Our target is a cyclophilin-like domain-containing protein from Actinomycetes.

Target sequence: MSATRVRLSTPDAEIVVRTADNPTSRDFVAKLPLTLTFEDFAGKEKISHLPERLTTGGSPGSVTRNGALIYYKPCSHLGFYYNADGGHDDDVITIGDIESGMRQLDHLEQGPVTVEVIE

Starting antibody Fv, numbered sequentially along each chain: VH: EVQLVQSGAEVKKPGESLKISCKGSGYVLHYSFNGWVRQMPGKGLEWMGDILEHTKGKTYSEKFKVQVTISADKSISTAYLQWSSLKASDTAMYYCARIVYDDPGSALYAFTYWGQGTLVTVSS VL: DIVMTQTPLSLSVTPGQPASISCRSSQSLLTASGTDYLHWYLQKPGQSPQLLIYKSSNRFSGVPDRFSGSGSGTDFTLKISRVEAEDVGVYYCSQNLNGIYTFGQGTKVEIK

This is the structural model for those sequences.
């Protein structure tokens, strides 16, 4: 079965993420739809703080990469990396990877972002 | 308690290489950047660049982008600033500083913790 | 890069009198979320810099309440309601919008 896809949208942007298959990504999907706000972290990532923590047991760490949607366990935040250079971190769980809309990441800071499952 | 301890003062000649270090202690370093700030004698502060330790993602000031290399070794909580060929104009104090990103509602984005500085003197 | 301009560059103050330092950015530091990415630091003689004010108006832990920050967009002010001998040093504003950091030139504060 194909991976679940998630859309992040504003009036001016649409980003589609293909989700990973791990307990944390499934918990994230199960909590959708959400309205989130994003901010830039120091020219490295776009982050949002979730209303609830995600379950993390059984989910592996990852090699950090641009275009990944991740959950960062220590801060319980969701984020998109756009300036990472392959560091491995056991505390970074992949939720998915951008399928389309990568160049629209800066638009996520402009207002509330609707996050919902698609197909 | 977070502390940043830098390597000792250096006296070098033009053309020599140099790598200075900044070792952090405290468990919150997983959340932070290690940045480098230059202060030339009698001058103000200049941001040189930074690295996010867990991703190794770097940002450089355009002024310093080709002059230095920033790196980190997460396993020993240490960031580095490195020159391949020093110039006399590199004589300055070099501070490491930590940019803290922590729990929701407290994303400070300011240099909260500072090392003691490393004085680099480059002269013939 | 966003240019940060401080005025005055030097300030000589009678103890117990107020002081005010202005910082102007070449472009707005205000984000859509309503946050100004502007910070103030003090470097006392012979010491490393220390954070005073973050995000325009928030005092960092342990900073005396005689220090206050205000302003938004492109114009920011640091005020010291009553200057004390321990407040001498160089004050810097700094911005980090878009992950690129720049500092103002510094304002040297002395007691006369």
């Amino acid at each position: 079965m194909s991976a679940t896809r998630v859309r992040l949208s504003t009036p001016d942007a649409e980003i589609v993420v293909r989700t990973a298959d791990n307990p944390t990504s499934r918990d994230f999907v199960a909590k959708l739809p959400l309205t989130l706000t994003f901010e830039d972290f120091a020219g490295k990532e776009k982050i949002s703080h979730l209303p609830e923590r995600l379950t993390t047991g059984g989910s592996p760490g990852s090699v950090t990469r641009n275009g990944a949607l991740i959950y960062y366990k220590p801060c319980s935040h969701l984020g998109f990396y756009y300036n990472a250079d392959g560091g491995h971190d056991d505390d970074v769980i992949t939720i998915g990877d951008i399928e389309s809309g990568m160049r629209q990441l800066d638009h996520l800071e402009q207002g509330p972002v609707t996050v919902e499952v698609i197909e | 308690e977070v502390q940043l301890v830098q390597s000792g003062a250096e006296v070098k000649k033009p053309g020599e290489s140099l790598k200075i270090s900044c070792k952090g202690s405290g468990y919150v370093l997983h959340y932070s950047f290690n940045g480098w700030v230059r202060q030339m004698p009698g001058k103000g502060l200049e941001w040189m660049g930074d690295i996010l330790e867990h991703t190794k993602g770097k940002t450089y000031s355009e002024k310093f982008k080709v002059q230095v290399t920033i790196s980190a070794d997460k396993s020993i909580s240490t960031a580095y600033l490195q020159w391949s060929s020093l110039k006399a104009s590199d004589t300055a104090m070099y501070y490491c500083a930590r940019i803290v990103y922590d729990d929701p509602g407290s994303a400070l984005y300011a240099f909260t913790y500072w090392g003691q500085g490393t004085l680099v003197t480059v002269s013939s | 890069d966003i240019v940060m301009t401080q005025t005055p560059l030097s300030l000589s103050v009678t103890p117990g009198q107020p002081a005010s330092i202005s910082c102007r950015s070449s472009q707005s530091l205000l984000t859509a979320s309503g946050t100004d990415y502007l910070h103030w630091y003090l470097q006392k003689p012979g010491q490393s810099p220390q954070l005073l004010i973050y995000k325009s108006s928030n005092r960092f832990s342990g900073v005396p309440d005689r220090f206050s920050g205000s302003g938004s967009g492109t114009d920011f002010t640091l005020k010291i309601s009553r200057v004390e001998a321990e407040d001498v040093g160089v004050y810097y504003c700094s911005q980090n919008l878009n992950g690129i950091y720049t500092f103002g030139q510094g304002t040297k504060v002395e007691i006369k």

Every structure and binding outcome here comes from computation, not from measurement.

With heavy H54G+T59V+Y101I+Y109F installed, the antibody is predicted to be a far inferior binder. In the starting design, our reference, heavy His54 hydrogen-bonds to target Tyr81, heavy Thr59 to target Lys44 and Asn83, and heavy Tyr101 and Tyr109 rest on target Phe41. The variant has no reliable placement, so we can only suspect that it sheds too many polar groups.

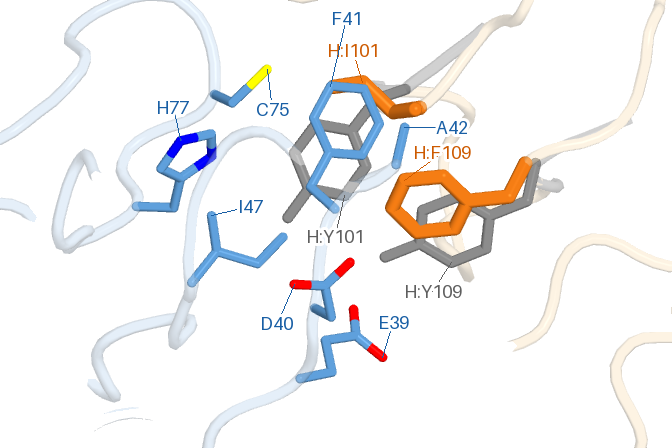
Heavy Y101I+Y109F overlaid on the reference pose near target Phe41 and His77, with old side chains gray, new ones orange and target residues blue. The close-ups each come from a single predicted structure, whose polar contacts are dashed; a bond that most other predictions lack is treated as absent in the text.

Variant heavy G57A+D103P+Y109N is predicted to enhance affinity, and becomes the reference. Heavy Asn109 keeps the tyrosine's contacts with target Phe41 and the Asp40 backbone, and its compact amide also bonds to the Ala42 backbone. Heavy Pro103 meets target His49, where the aspartate had no steady partner, while heavy Ala57 only grazes the surface. The pose shifts too, bringing heavy Tyr31 to target Glu45 and Tyr81, so we cannot credit any single mutation.

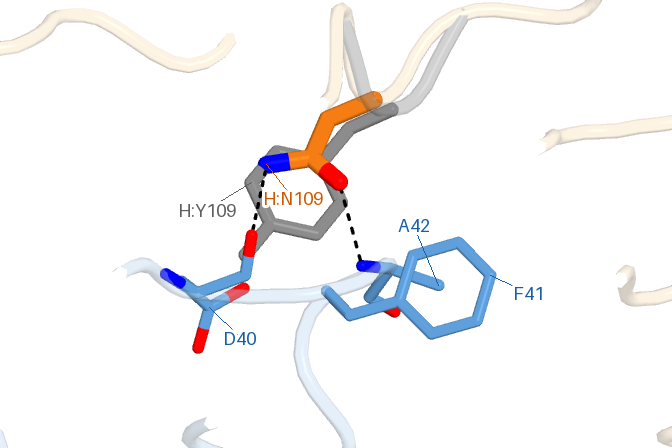
Heavy Y109N beside target Asp40, Phe41 and Ala42, with the old binder overlaid on the new pose.

The heavy F33Y+Y101W variant is one to drop, as it is expected to bind worse. Both new rings still lie on target Phe41, while heavy Tyr33 adds a hydrogen bond to target Glu45 and heavy Trp101 bonds to target Glu39. The contacts do not explain this loss.

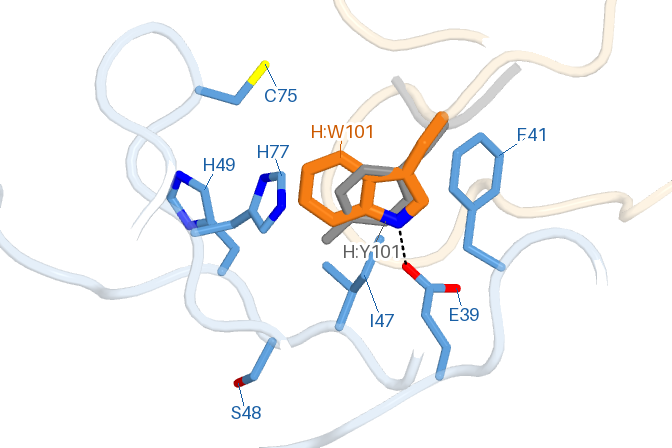
Heavy Y101W among target Glu39, Phe41, Ile47 and His77.

Against the reference, heavy T55I+S106T+N109K loses heavily on predicted affinity. Heavy Ile55 lacks the hydroxyl that bonded to target Tyr81, and heavy Thr106 stays peripheral. Heavy Lys109 forms a salt bridge with target Asp40 but gives up the bonds to the Asp40 and Ala42 backbone. Pairing charges may be poor compensation for that close polar fit.

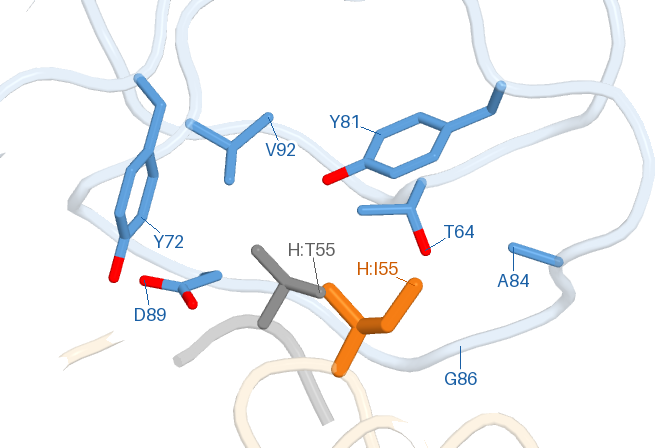
Heavy T55I near target Thr64, Tyr81 and Val92.

The likely effect of heavy Y31L+P103N is much weaker predicted binding. Heavy Asn103 touches target His49 just as the proline does. Heavy Leu31 still reaches target Phe41, Tyr72 and His77, but loses Ile47 and cannot make the tyrosine's hydrogen bonds to Glu45 and Tyr81. This partly greasy, partly polar site seems to suit a ring with a hydroxyl.

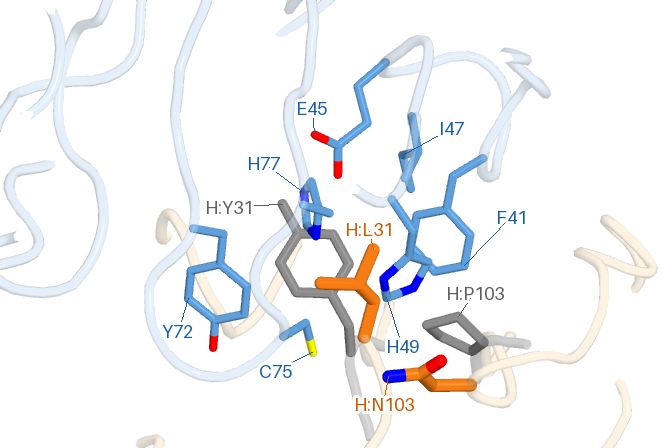
Heavy Y31L+P103N with target Phe41, Glu45, His49 and Tyr72.

With heavy S106G+N109Y installed, we expect a far poorer binder. Heavy Ser106 only brushes target Glu39, whereas heavy Asn109 grips the target backbone. Tyrosine may no longer fit the shifted pose, or glycine may loosen the loop; the modelled complex is too uncertain to say.

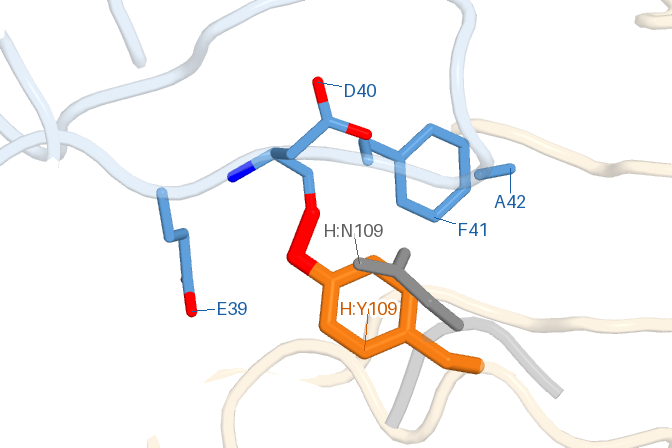
Heavy N109Y beside target Asp40, Phe41 and Ala42.

Variant heavy S106K+A107F with light S33T+Y101F is computed to lower affinity sharply. In the reference, the heavy Ala107 backbone bonds to target Glu39, light Ser33 to target Glu109, and light Tyr101 to the target Ala42 backbone. Phenylalanine lacks the hydroxyl for that last bond, and the heavy loop gains bulk, but we have no dependable structure to show the consequences.

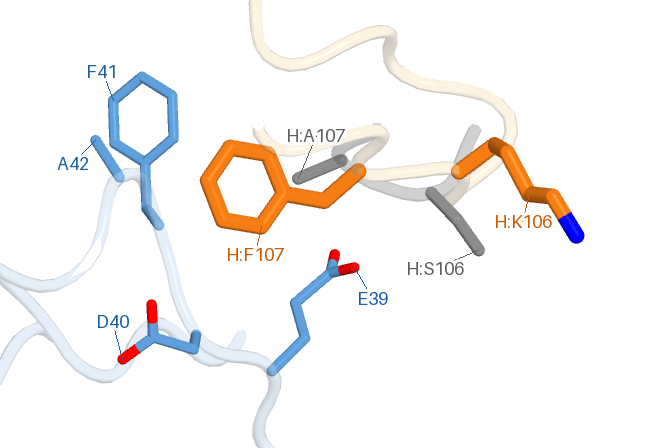
Heavy S106K+A107F overlaid on the reference pose near target Glu39 and Asp40.

Heavy I99L+N109S is a variant to discard, with weaker modelled binding. Heavy Ile99 sits against target Phe41 and Ala42, which leucine hardly reaches. Heavy Ser109 keeps the bond to target Ala42 but lets go of Asp40 and Phe41. Together they probably loosen the hold around this target ring.

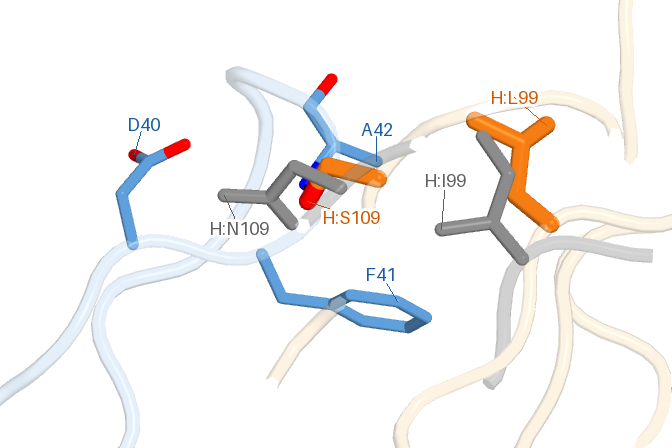
Heavy I99L+N109S with target Asp40, Phe41 and Ala42.

Against the reference, heavy A57K+S106R with light S33H+Y101V falls far behind on predicted affinity. Long cationic side chains replace small heavy-chain residues at the target's surface, and the light-chain hydroxyls that bond to target Glu109 and Ala42 disappear. Crowding and lost bonds are both plausible, though no trustworthy pose emerges.

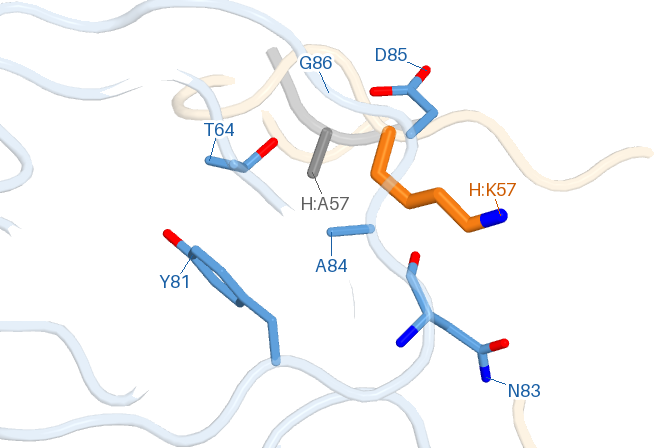
Heavy A57K near target Thr64, Tyr81, Ala84 and Asp85.

The expected effect of heavy F33D+V100W with light S33R is that binding gets much weaker. Heavy Phe33 covers target Phe41, Ala42 and Lys44, so aspartate would put a charge into a largely nonpolar contact. Heavy Val100, at the edge of target Phe41, and light Ser33, bonded to target Glu109, both grow considerably. Where the new side chains settle is unresolved.

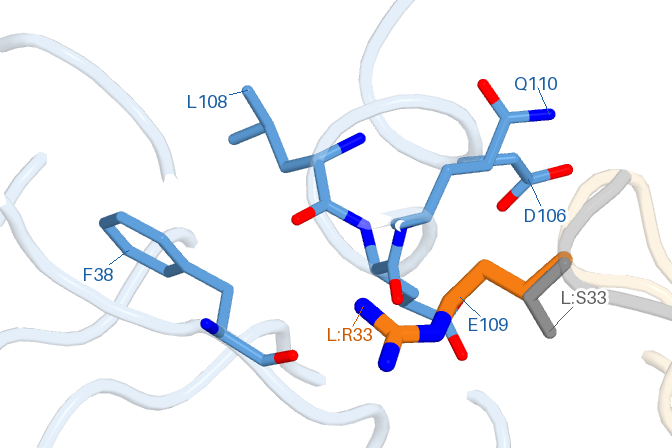
Light S33R overlaid on the reference pose near target Asp106, Glu109 and Gln110.

With heavy F33L and light N96Q installed, the antibody is predicted to be a superior binder, and we carry both forward in the reference. Heavy Leu33 keeps a hydrophobic contact with target Phe41 and Lys44, and heavy Leu52 now joins it on that ring. The longer light Gln96 rests on target Ala42, which asparagine only skimmed. This repacking may outweigh the lost bond between light Tyr37 and target Asp40.

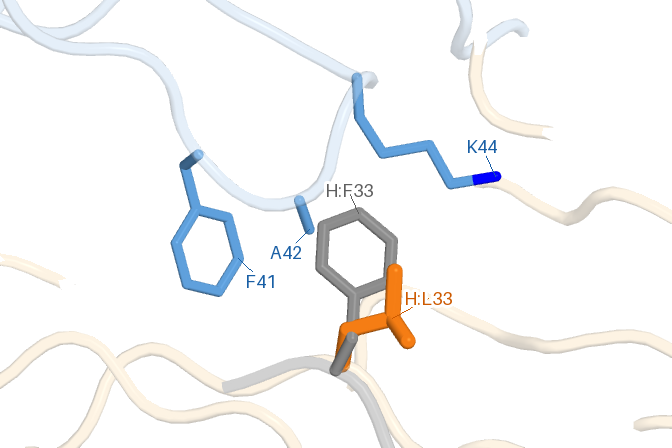
Heavy F33L against target Phe41, Ala42 and Lys44.

Variant heavy Y31R+T59E+S106I with light Y37D is modelled as strongly affinity-lowering. Heavy Arg31 forms a salt bridge with target Glu45 but leaves His77, and heavy Ile106 remains marginal. Heavy Glu59 loses the threonine's bond to target Lys44, and light Asp37 loses the tyrosine's bond to target Glu109. Complementary charge alone appears insufficient here.

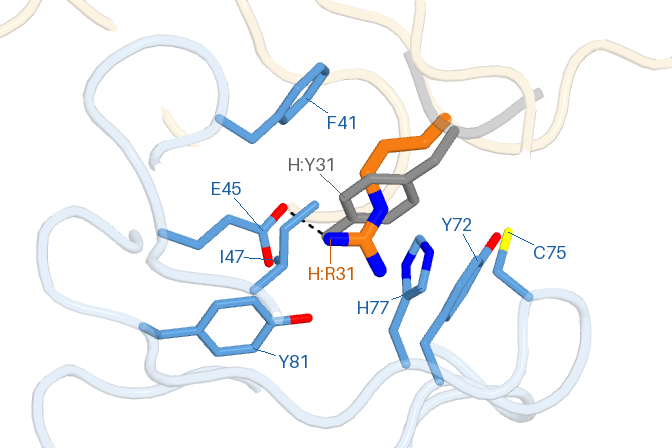
Heavy Y31R among target Phe41, Glu45, Tyr72 and His77.

The heavy S32I+H54W+N109I variant goes out, with far worse predicted binding. Heavy Ile32 still just grazes target Phe41, and heavy Trp54 lies on target Tyr72 as histidine does. The clearest change is heavy Ile109, whose hydrocarbon side chain cannot bond to the target Asp40 and Ala42 backbone. Light Tyr101 also releases that backbone, possibly leaving it short of polar partners.

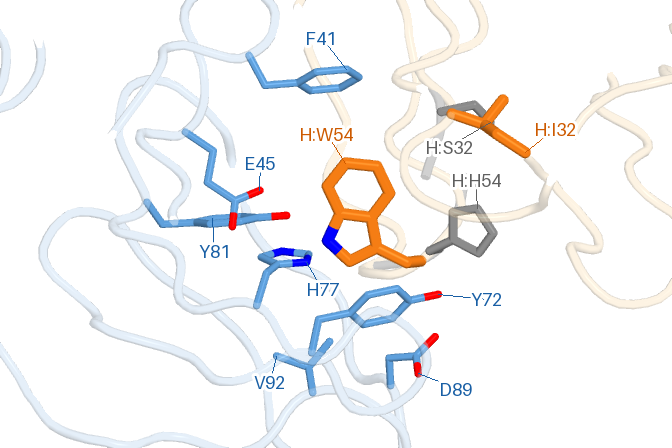
Heavy S32I+H54W near target Phe41, Glu45 and Tyr72.

Against the reference, heavy T59Q+Y101H with light S33D loses by a wide margin on computed affinity. No convincing pose results, so we reason from the old contacts. Glutamine may overshoot heavy Thr59's bond to target Lys44, and histidine offers target Phe41 and Ile47 less surface than heavy Tyr101. Light Asp33 could also repel target Glu109.

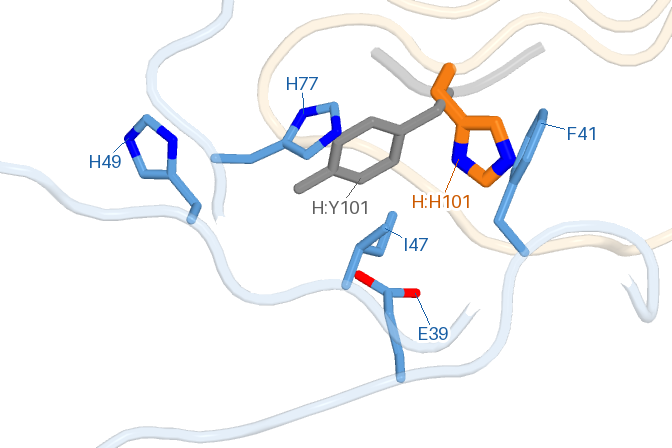
Heavy Y101H overlaid on the reference pose near target Phe41 and Ile47.

The predicted effect of heavy Y31W+L52Y+A57D is much weaker binding. Heavy Trp31 loses the tyrosine's bond to target Glu45 and its contact with His77. Heavy Tyr52 picks up that glutamate, and heavy Asp57 pairs with target Lys44, yet heavy Leu33 comes off target Phe41 and light Gly99 loses its backbone bond to the lysine. The larger side chains may be displacing useful neighbors.

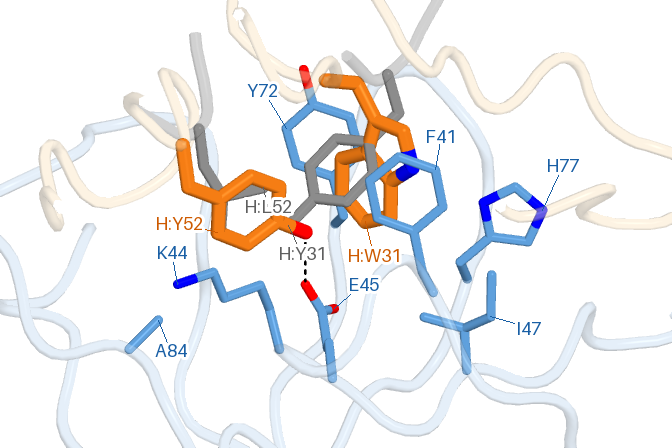
Heavy Y31W+L52Y among target Phe41, Lys44, Glu45 and Tyr72.

With heavy V28E+H30S+T55S and light N98G installed, we expect a better binder, and this becomes the reference. Heavy Ser30 bonds through its backbone to target Tyr72, where histidine had no lasting contact. Heavy Ser55 eases off target Val92, heavy Glu28 stays clear of the target, and light Gly98 keeps the backbone bond to target Asn83. Meanwhile heavy Tyr31 gains target Cys75, heavy Leu52 gains target Lys44, and heavy His54 bonds to target Glu45. Smaller side chains may let these neighbors settle closer, though no mutation is tested alone.

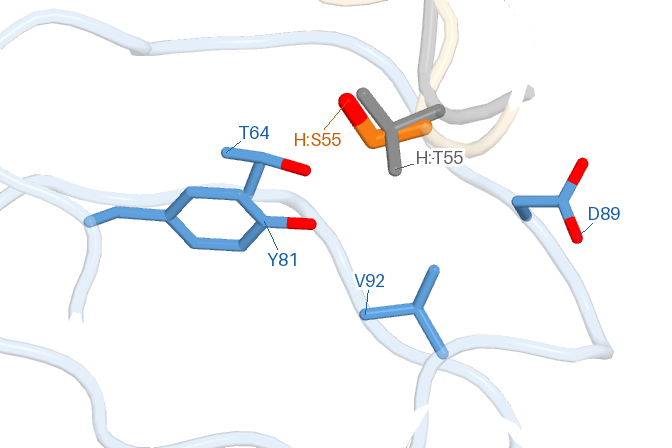
Heavy T55S near target Thr64, Tyr81, Asp89 and Val92.

Variant heavy S32P+H54T+A107N is predicted to lower affinity. Heavy Asn107 bonds to target Glu39, as the alanine backbone does, and adds a bond to the Asp40 backbone. But heavy Thr54 keeps only target Tyr72, losing histidine's contacts with Phe41 and Glu45. Heavy Pro32 has no steady contact and may reshape its loop, since heavy Ser30, Tyr31 and Leu33 all lose interactions.

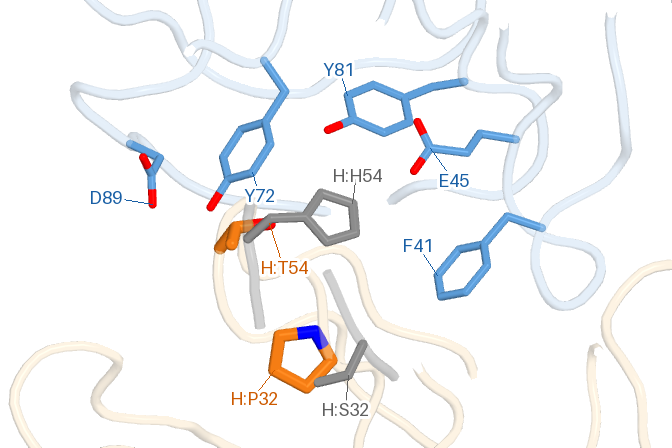
Heavy S32P+H54T near target Phe41, Glu45 and Tyr72.

The best design overall therefore carries heavy V28E+H30S+F33L+T55S+G57A+D103P+Y109N and light N96Q+N98G. It is predicted to bind far better than the start, and its interface is modelled with confidence.

Its sequence: VH: EVQLVQSGAEVKKPGESLKISCKGSGYELSYSLNGWVRQMPGKGLEWMGDILEHSKAKTYSEKFKVQVTISADKSISTAYLQWSSLKASDTAMYYCARIVYDPPGSALNAFTYWGQGTLVTVSS VL: DIVMTQTPLSLSVTPGQPASISCRSSQSLLTASGTDYLHWYLQKPGQSPQLLIYKSSNRFSGVPDRFSGSGSGTDFTLKISRVEAEDVGVYYCSQQLGGIYTFGQGTKVEIK

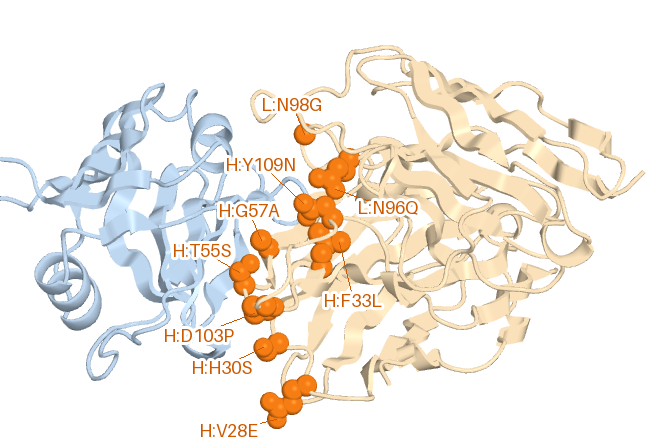
The whole final complex, with the target pale blue, the binder pale orange and side chains that differ from the start as orange spheres.

So what does this target want? The predictions favor a hydrophobic collar around target Phe41, with rings at heavy Tyr31, His54 and Tyr101 and aliphatic side chains at heavy Leu33, Leu52 and Ile99. They also favor well-placed polar groups: heavy Tyr31 and His54 for target Glu45, heavy Asp50 and Thr59 for target Lys44, and light Tyr37 for target Glu109. The target backbone from Asp40 to Ala42 is served by the short amide of heavy Asn109 and the hydroxyl of light Tyr101.

Around that core, the favored residues are small, as at heavy positions 30, 55 and 57 and light positions 33 and 98. Because the mutations come in groups, the cautions are inferences: avoid enlarging the core rings to tryptophan, crowding the rim with long side chains, or trading a fitted hydrogen bond for a new salt bridge.